# Substitutions in an antibody Fv modelled against a winged helix-turn-helix regulator

The target was a winged helix-turn-helix transcriptional regulator from Sulfolobaceae.

Target sequence: MSSNSFDELPCSAKLVYKILEFYGPMTFSQLRNQTKLPTSTLRQALRVLKENGMINAGICLEDIRSRIYSLTECIELAKDV

Starting heavy and light chains, each numbered sequentially: VH: QVQLVQSGAEVKKPGSSVKVSCKASGGTSTSRSFSWVRQAPGQGLEWMGWIWHDIGLTNYAQKFQGRVIITADESSNTAYMELNSLKSEDTAVYYCAKYVRIRVIEGGRPTYEQELIWGQGTMVTVSS VL: DIVLTQTPLSLPVSLGDQASISCRSSQSPLDKDIIPLHHWYLQKPGQSPKLLIYKTHNRASGVPDRFSGSGSGTDFTLKISRVEAEDLGVYFCSQTGILEGWTFGAGTKLELK

Predicted structure:
Amino acid sequence: MSSNSFDELPCSAKLVYKILEFYGPMTFSQLRNQTKLPTSTLRQALRVLKENGMINAGICLEDIRSRIYSLTECIELAKDV
Amino acid sequence: QVQLVQSGAEVKKPGSSVKVSCKASGGTSTSRSFSWVRQAPGQGLEWMGWIWHDIGLTNYAQKFQGRVIITADESSNTAYMELNSLKSEDTAVYYCAKYVRIRVIEGGRPTYEQELIWGQGTMVTVSS
Amino acid sequence: DIVLTQTPLSLPVSLGDQASISCRSSQSPLDKDIIPLHHWYLQKPGQSPKLLIYKTHNRASGVPDRFSGSGSGTDFTLKISRVEAEDLGVYFCSQTGILEGWTFGAGTKLELK
């Protein structure tokens, strides 16, 4: 993906992306707590990120009714050598 | 490799201000976050604040709220920390620090390698 | 405000000893939705701090495997299996969050007996 696809995201989606980058995988409840977003806004942000291939949703092993969201591992930053 | 180079030492009078710069060079990090930490002689580390330019977040420790201004110049990859109304207890080494997230491992699981890099420090001495 | 309490504040050792440093956070773990990020740093005299352990148990690049971190909730531990001369200095624990900022413990000086 080009660097412009992050910059074109809605503000709520940018925030969710950076929270997942900073903390790692999170449940919906954890994301709501950390982002302070209303539920509908958080759902929309997650949908946008999923449609752009930027996150995955998996099953939380500790509570199978919960989803755990993570950044897609395909994103590569420039290496520091 | 990414390096943080800070501006040189300063001697200031009480009541004045200081502005320390921190330039990131080398590497191709896209992270636009910078943190500022100080350490008075013989003392521990004290967080002052940070800027997360990507999401428009600037956050200051309560102790420094109203006296510190942290900014970044994206085009020069440089962060600035300005501390106003200086007092003798502001005598300290001032560090900038930056998270750099690098690396996806080919042929296996992706692995994040995190580095928190620190500048060399800037001594600010406040004396009458 | 979050307070990190390190124990001990001074840890005299002989080379080759095991060393253990504890860090306790005042932040309550009562809300399962709070995820504090806990890190360890080493600062040698006249140097900038260097990251040792991030996210409780992950060694930073170039950190030898004699260093290990553990913990959960409010209690965190750094262990050195066999202390070497290069390990001497002041160890700081820290806790970070995007909205909370950065908190440091007071430091633990690892020094020769």

All structures and binding changes described here were computed predictions rather than experimental observations.

1. Light T96L replaced a CDR-L3 threonine that rested against target F22. Modelling the substitution suggested essentially unchanged binding. Leucine met the same ring and found no new partner, so its extra hydrocarbon apparently added little. The starting design remained the parent sequence.

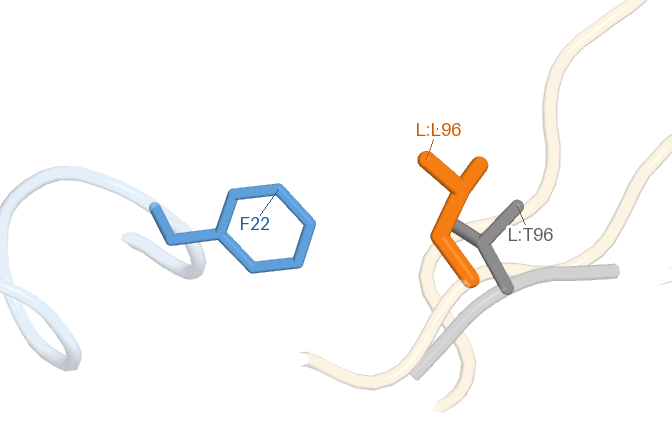
Light T96L beside target F22, with the old side chain in gray, the new one in orange and target residues in blue. Each close-up shows one of several predicted models, with close polar atoms joined by dashes; the description keeps to bonds found in a majority of the models.

2. Heavy Y112W enlarged a CDR-H3 ring that grazed target L71 and E73. For predicted binding, the substitution was inconsequential, and it was not kept. Tryptophan settled more fully against both residues, but the closer fit brought no evident benefit.

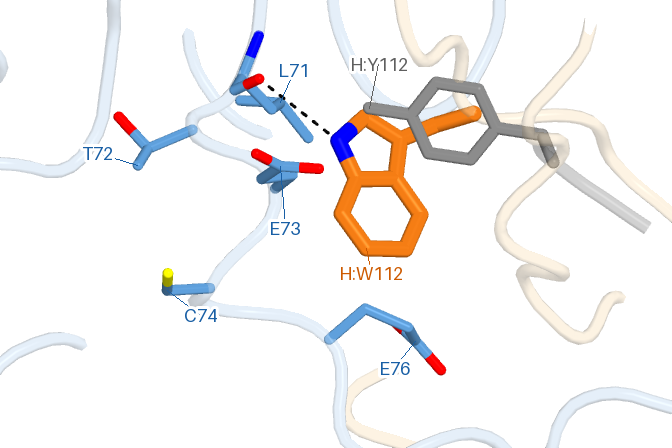
Heavy Y112W near target L71 and E73, with the old binder laid onto the new pose.

3. Light I35V shortened a CDR-L1 side chain that lay against target Y23, M26 and Q30. This proved a neutral change in the model, and isoleucine stayed. Valine held M26 and Q30 but gave up Y23, suggesting that this particular contact was dispensable.

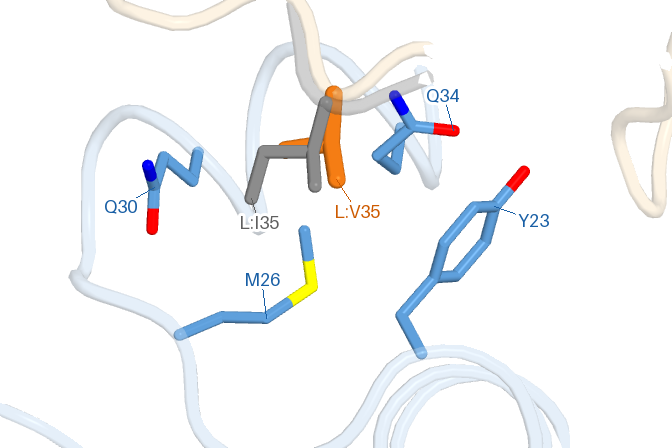
Light I35V with target Y23, M26, Q30 and Q34.

4. Heavy I55F and heavy V104Y introduced aromatic rings together. I55, in CDR-H2, had packed against target L15 and K18, whereas V104, in CDR-H3, had no lasting contact. Calculation suggested poorer binding, and both were discarded. The mutant could not be placed reliably on the target. Either ring might have crowded the interface or disturbed its loop, but their effects could not be separated.

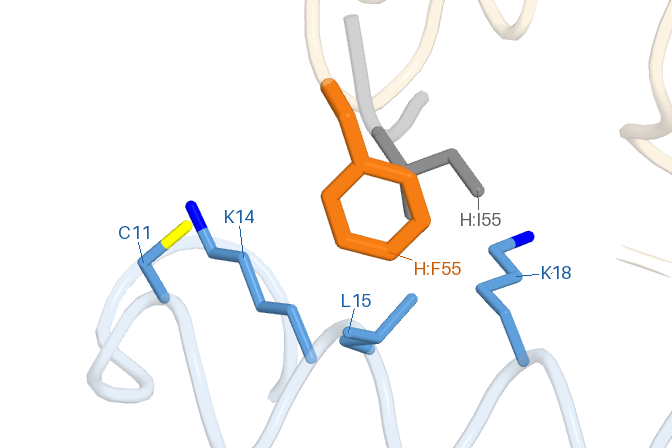
Heavy I55F near target K14, L15 and K18.

5. Light T96I and light I98L both altered CDR-L3. T96 had touched target F22, while I98 lay against target I19, F22 and Y23 and made a backbone hydrogen bond to Y23. The pair made little difference to predicted binding and was not retained. I96 still met F22, and L98 kept the hydrogen bond but traded packing on Y23 for K18. Light K55 also gained a hydrogen bond to the target Y23 backbone. These similarly sized side chains seemed to redistribute contact without improving it.

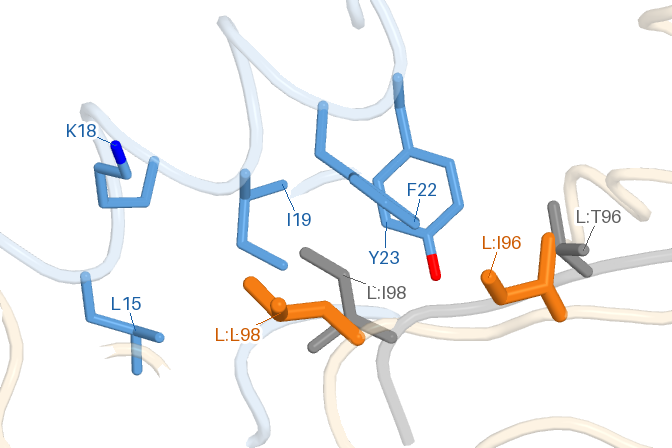
Light T96I and I98L with target L15, K18, I19, F22 and Y23.

6. Heavy W52E put an acid in place of a CDR-H2 tryptophan that leaned on target F22. The model treated this as a neutral substitution, and the parent sequence stood. Glutamate left F22 and formed a salt bridge with target K18. The new charge pairing plausibly offset the lost aromatic packing.

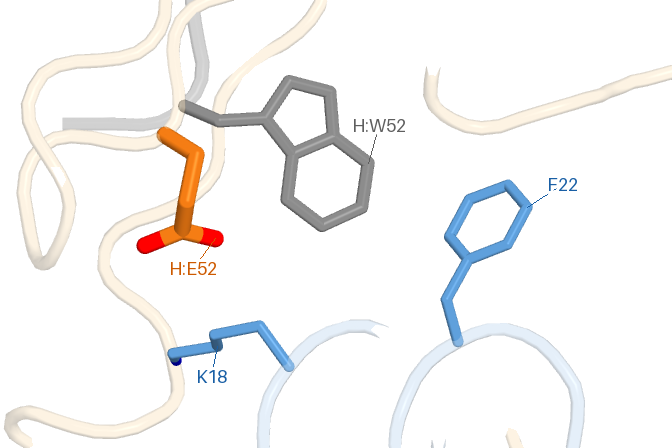
Heavy W52E with target K18 and F22.

7. Light G97A and light L99G added a methyl group at one CDR-L3 position and removed the side chain at another. G97 had skimmed target F22 and Y23, and L99 had brushed target Q34 and K36. Modelling suggested weaker binding, so neither was kept. No dependable pose emerged. Moving a glycine changes where a loop can bend, which may have unsettled neighbouring light I98, though neither substitution could be blamed individually.

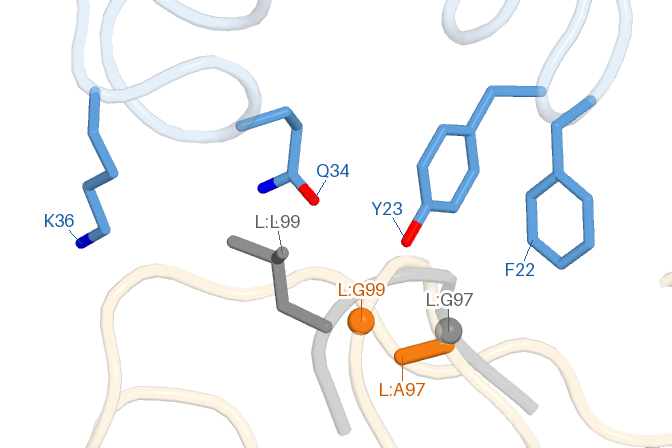
Light G97A and L99G with target F22, Y23, Q34 and K36.

8. Heavy I102H was combined with light L99Y. I102, in CDR-H3, had no persistent target contact, and L99 only brushed target Q34 and K36. For predicted binding, the pair was beneficial, and the mutant became the parent sequence. Y99 formed a hydrogen bond to the target Q34 backbone, H102 remained out of steady contact, and heavy R101 lost its packing on target E21. The new bond, which a leucine side chain cannot make, offered a plausible explanation, but an indirect contribution from H102 could not be excluded.

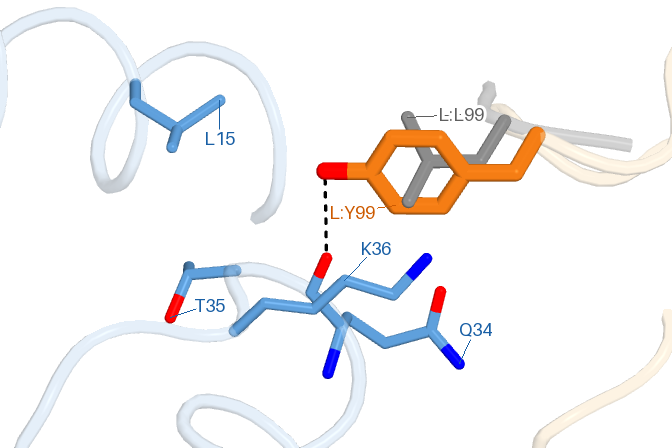
Light L99Y with target L15, Q34, T35 and K36.

9. Light I35V was tested in the new parent sequence, where I35 packed only against target Q30. It was again neutral in the model and was set aside. Valine merely grazed target Y23, while light I34 moved against target Q30 and Q34, and light D33 gained a backbone hydrogen bond to Q30. The neighbours appeared to compensate for the shorter side chain.

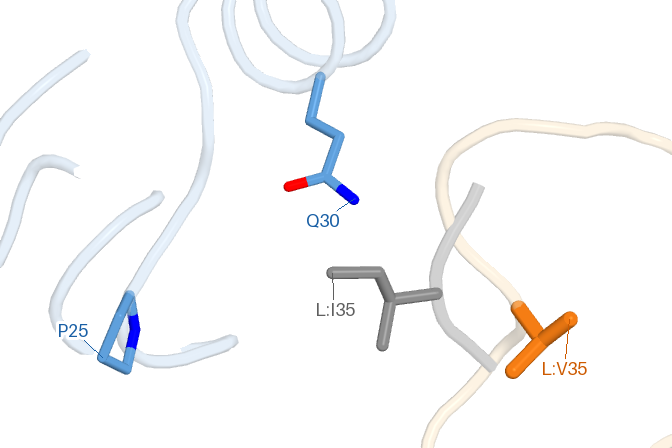
Light I35V near target P25 and Q30.

10. Heavy R103K and heavy Y112H both changed CDR-H3. R103 had no stable partner, and Y112 now rested on target E73. Calculation suggested about the same binding, and neither was adopted. K103 packed against target E76, while H112 left E73 and just reached E76. Heavy R101 regained target E21, and light I35 regained target Y23. The gains and losses may have balanced.

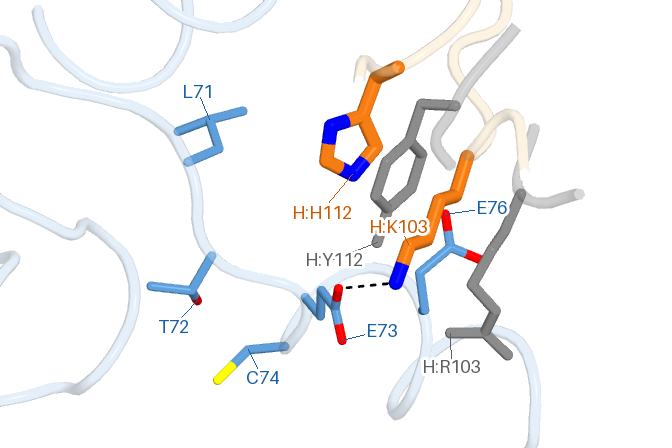
Heavy R103K and Y112H near target L71, E73 and E76.

11. Heavy D54S and light Y99M each replaced a polar contact. D54, in CDR-H2, had packed on target F6 and K18 and formed a salt bridge with K18, although it lay near the like charge of target D7. Y99 had hydrogen-bonded to the target Q34 backbone. For predicted binding, the pair was severely harmful, and it was rejected. The model found no trustworthy arrangement of the complex. Serine lacks the charge and methionine the hydroxyl, so the loss of both interactions was a likely cause, with the share of each unknown.

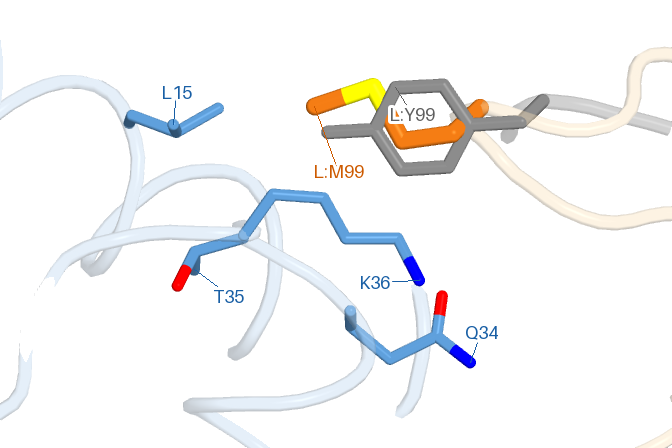
Light Y99M with target L15, Q34, T35 and K36.

12. Heavy I105H changed a CDR-H3 residue that had no consistent contact with the target. The model rated it a neutral substitution, and it was not carried forward. Histidine likewise found no steady partner, which probably explained the indifference, although heavy R101 recovered its contact with target E21.

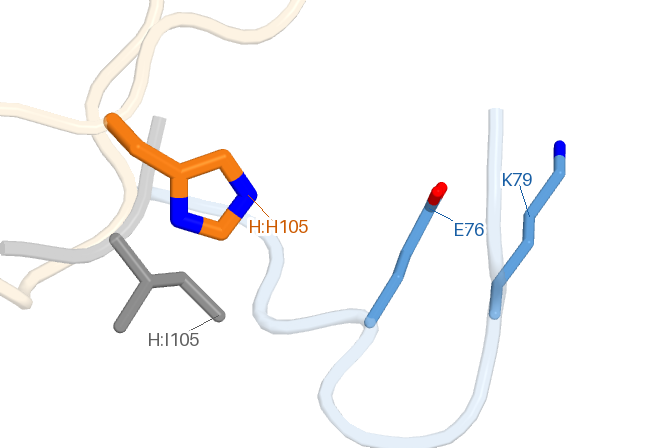
Heavy I105H near target E76 and K79.

13. Light G97N gave a side chain to the CDR-L3 glycine that skimmed target F22 and Y23. Modelling suggested poorer binding, and glycine was retained. Asparagine touched the same residues just as lightly. Light D33 gained a backbone hydrogen bond to target Q34, and light I35 gained packing and a backbone hydrogen bond with Y23, so the contacts did not explain the decline. Together with the mutant containing G97A, this hinted that the loop needed glycine's conformational freedom.

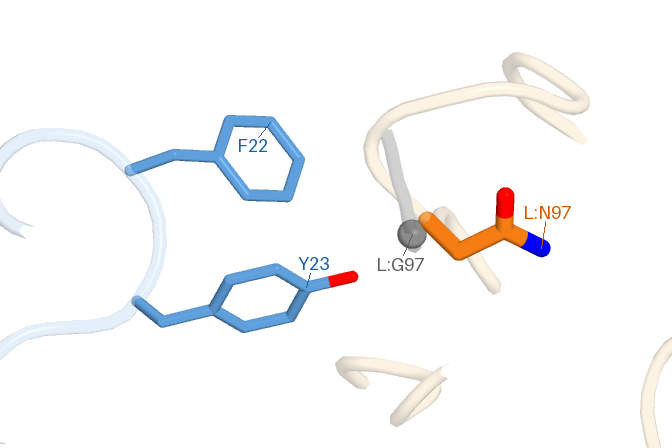
Light G97N beside target F22 and Y23.

14. Heavy I105K placed a positive charge at a CDR-H3 position still out of steady contact. For predicted binding it was inconsequential, and the parent sequence was unchanged. Lysine only grazed target A78 and formed no salt bridge. As with histidine, the position seemed too peripheral to matter.

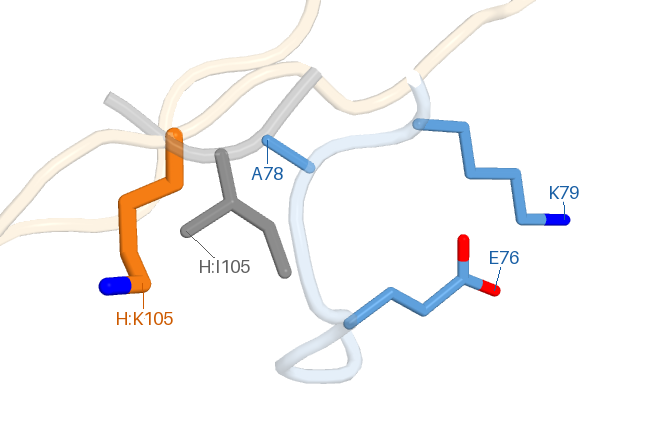
Heavy I105K near target E76, A78 and K79.

15. Light I98F put a ring in place of the CDR-L3 isoleucine that packed against target I19, F22 and Y23 and made a backbone hydrogen bond to Y23. This was an upgrade to predicted binding, and the mutant became the parent sequence. Phenylalanine preserved those interactions and extended to target L15 and K18. Its broad ring probably covered this largely hydrophobic helical face more completely than isoleucine or leucine, which had each reached only part of it.

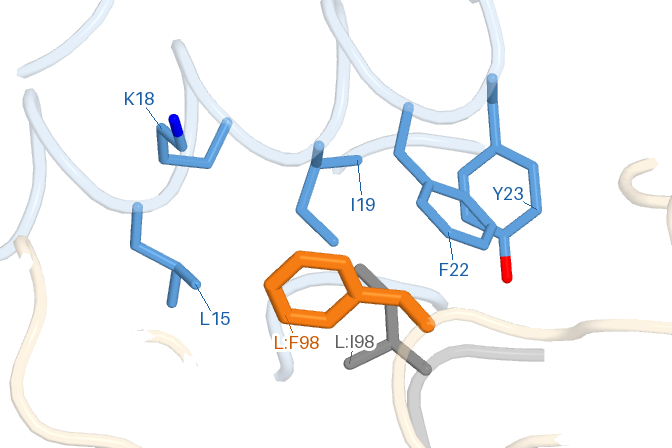
Light I98F with target L15, K18, I19, F22 and Y23.

16. Light Y99W enlarged the adjacent ring, which in this parent sequence made only glancing contact with target L15, I19, Q34 and T35. Calculation suggested better binding, and the substitution was kept. Tryptophan packed against target L15 and K36 and hydrogen-bonded to the Q34 backbone. The indole probably suited the site because it combines a wide nonpolar surface with a hydrogen-bond donor, a pairing absent from leucine, glycine and methionine and offered on a smaller scale by tyrosine.

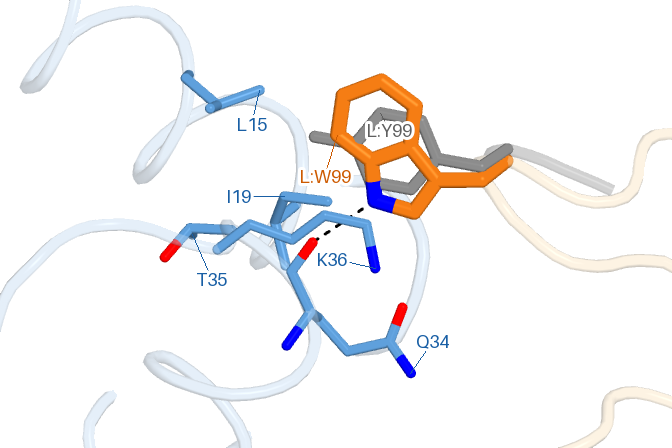
Light Y99W with target L15, I19, Q34, T35 and K36.

This last mutant was the best design, differing from the start by heavy I102H, light I98F and light L99W. Its predicted binding was far better than that of the starting design, and the modelled interface carried moderate confidence.

Final sequences: VH: QVQLVQSGAEVKKPGSSVKVSCKASGGTSTSRSFSWVRQAPGQGLEWMGWIWHDIGLTNYAQKFQGRVIITADESSNTAYMELNSLKSEDTAVYYCAKYVRHRVIEGGRPTYEQELIWGQGTMVTVSS VL: DIVLTQTPLSLPVSLGDQASISCRSSQSPLDKDIIPLHHWYLQKPGQSPKLLIYKTHNRASGVPDRFSGSGSGTDFTLKISRVEAEDLGVYFCSQTGFWEGWTFGAGTKLELK

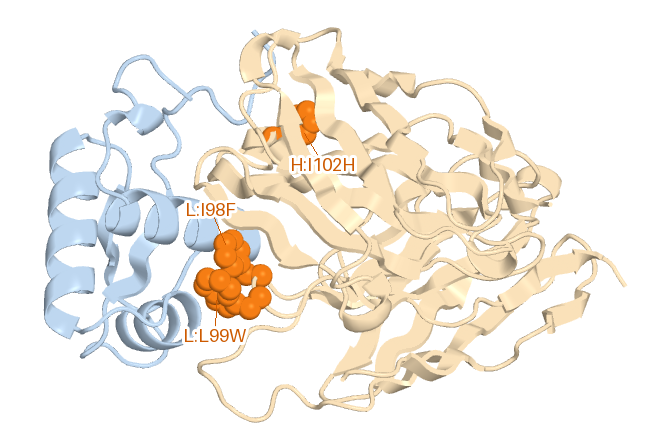
The final complex, with the target in pale blue, the binder in pale orange and side chains that differ from the start as orange spheres.

The predictions favored a binder that covered the target's helical face from L15 to Y23 with aromatic side chains. Phenylalanine suited light 98, while tryptophan suited light 99, where it could both pack on target L15 and reach the Q34 backbone. Heavy W50, heavy W52 and light L37 also gathered around target F22. At the margins, heavy D54 paired with target K18, heavy R32 paired with target D7, and CDR-L1 lay along target S29, Q30 and N33, although these contacts were not shown individually to be essential.

The substitutions tried at light 35 and 96 and heavy 52, 103, 105 and 112 left predicted binding about the same, even when they added contacts. The predictions argued against replacing light G97, against introducing rings at heavy 55 and 104 together, and most strongly against removing both the acid at heavy 54 and the hydrogen-bonding ring at light 99.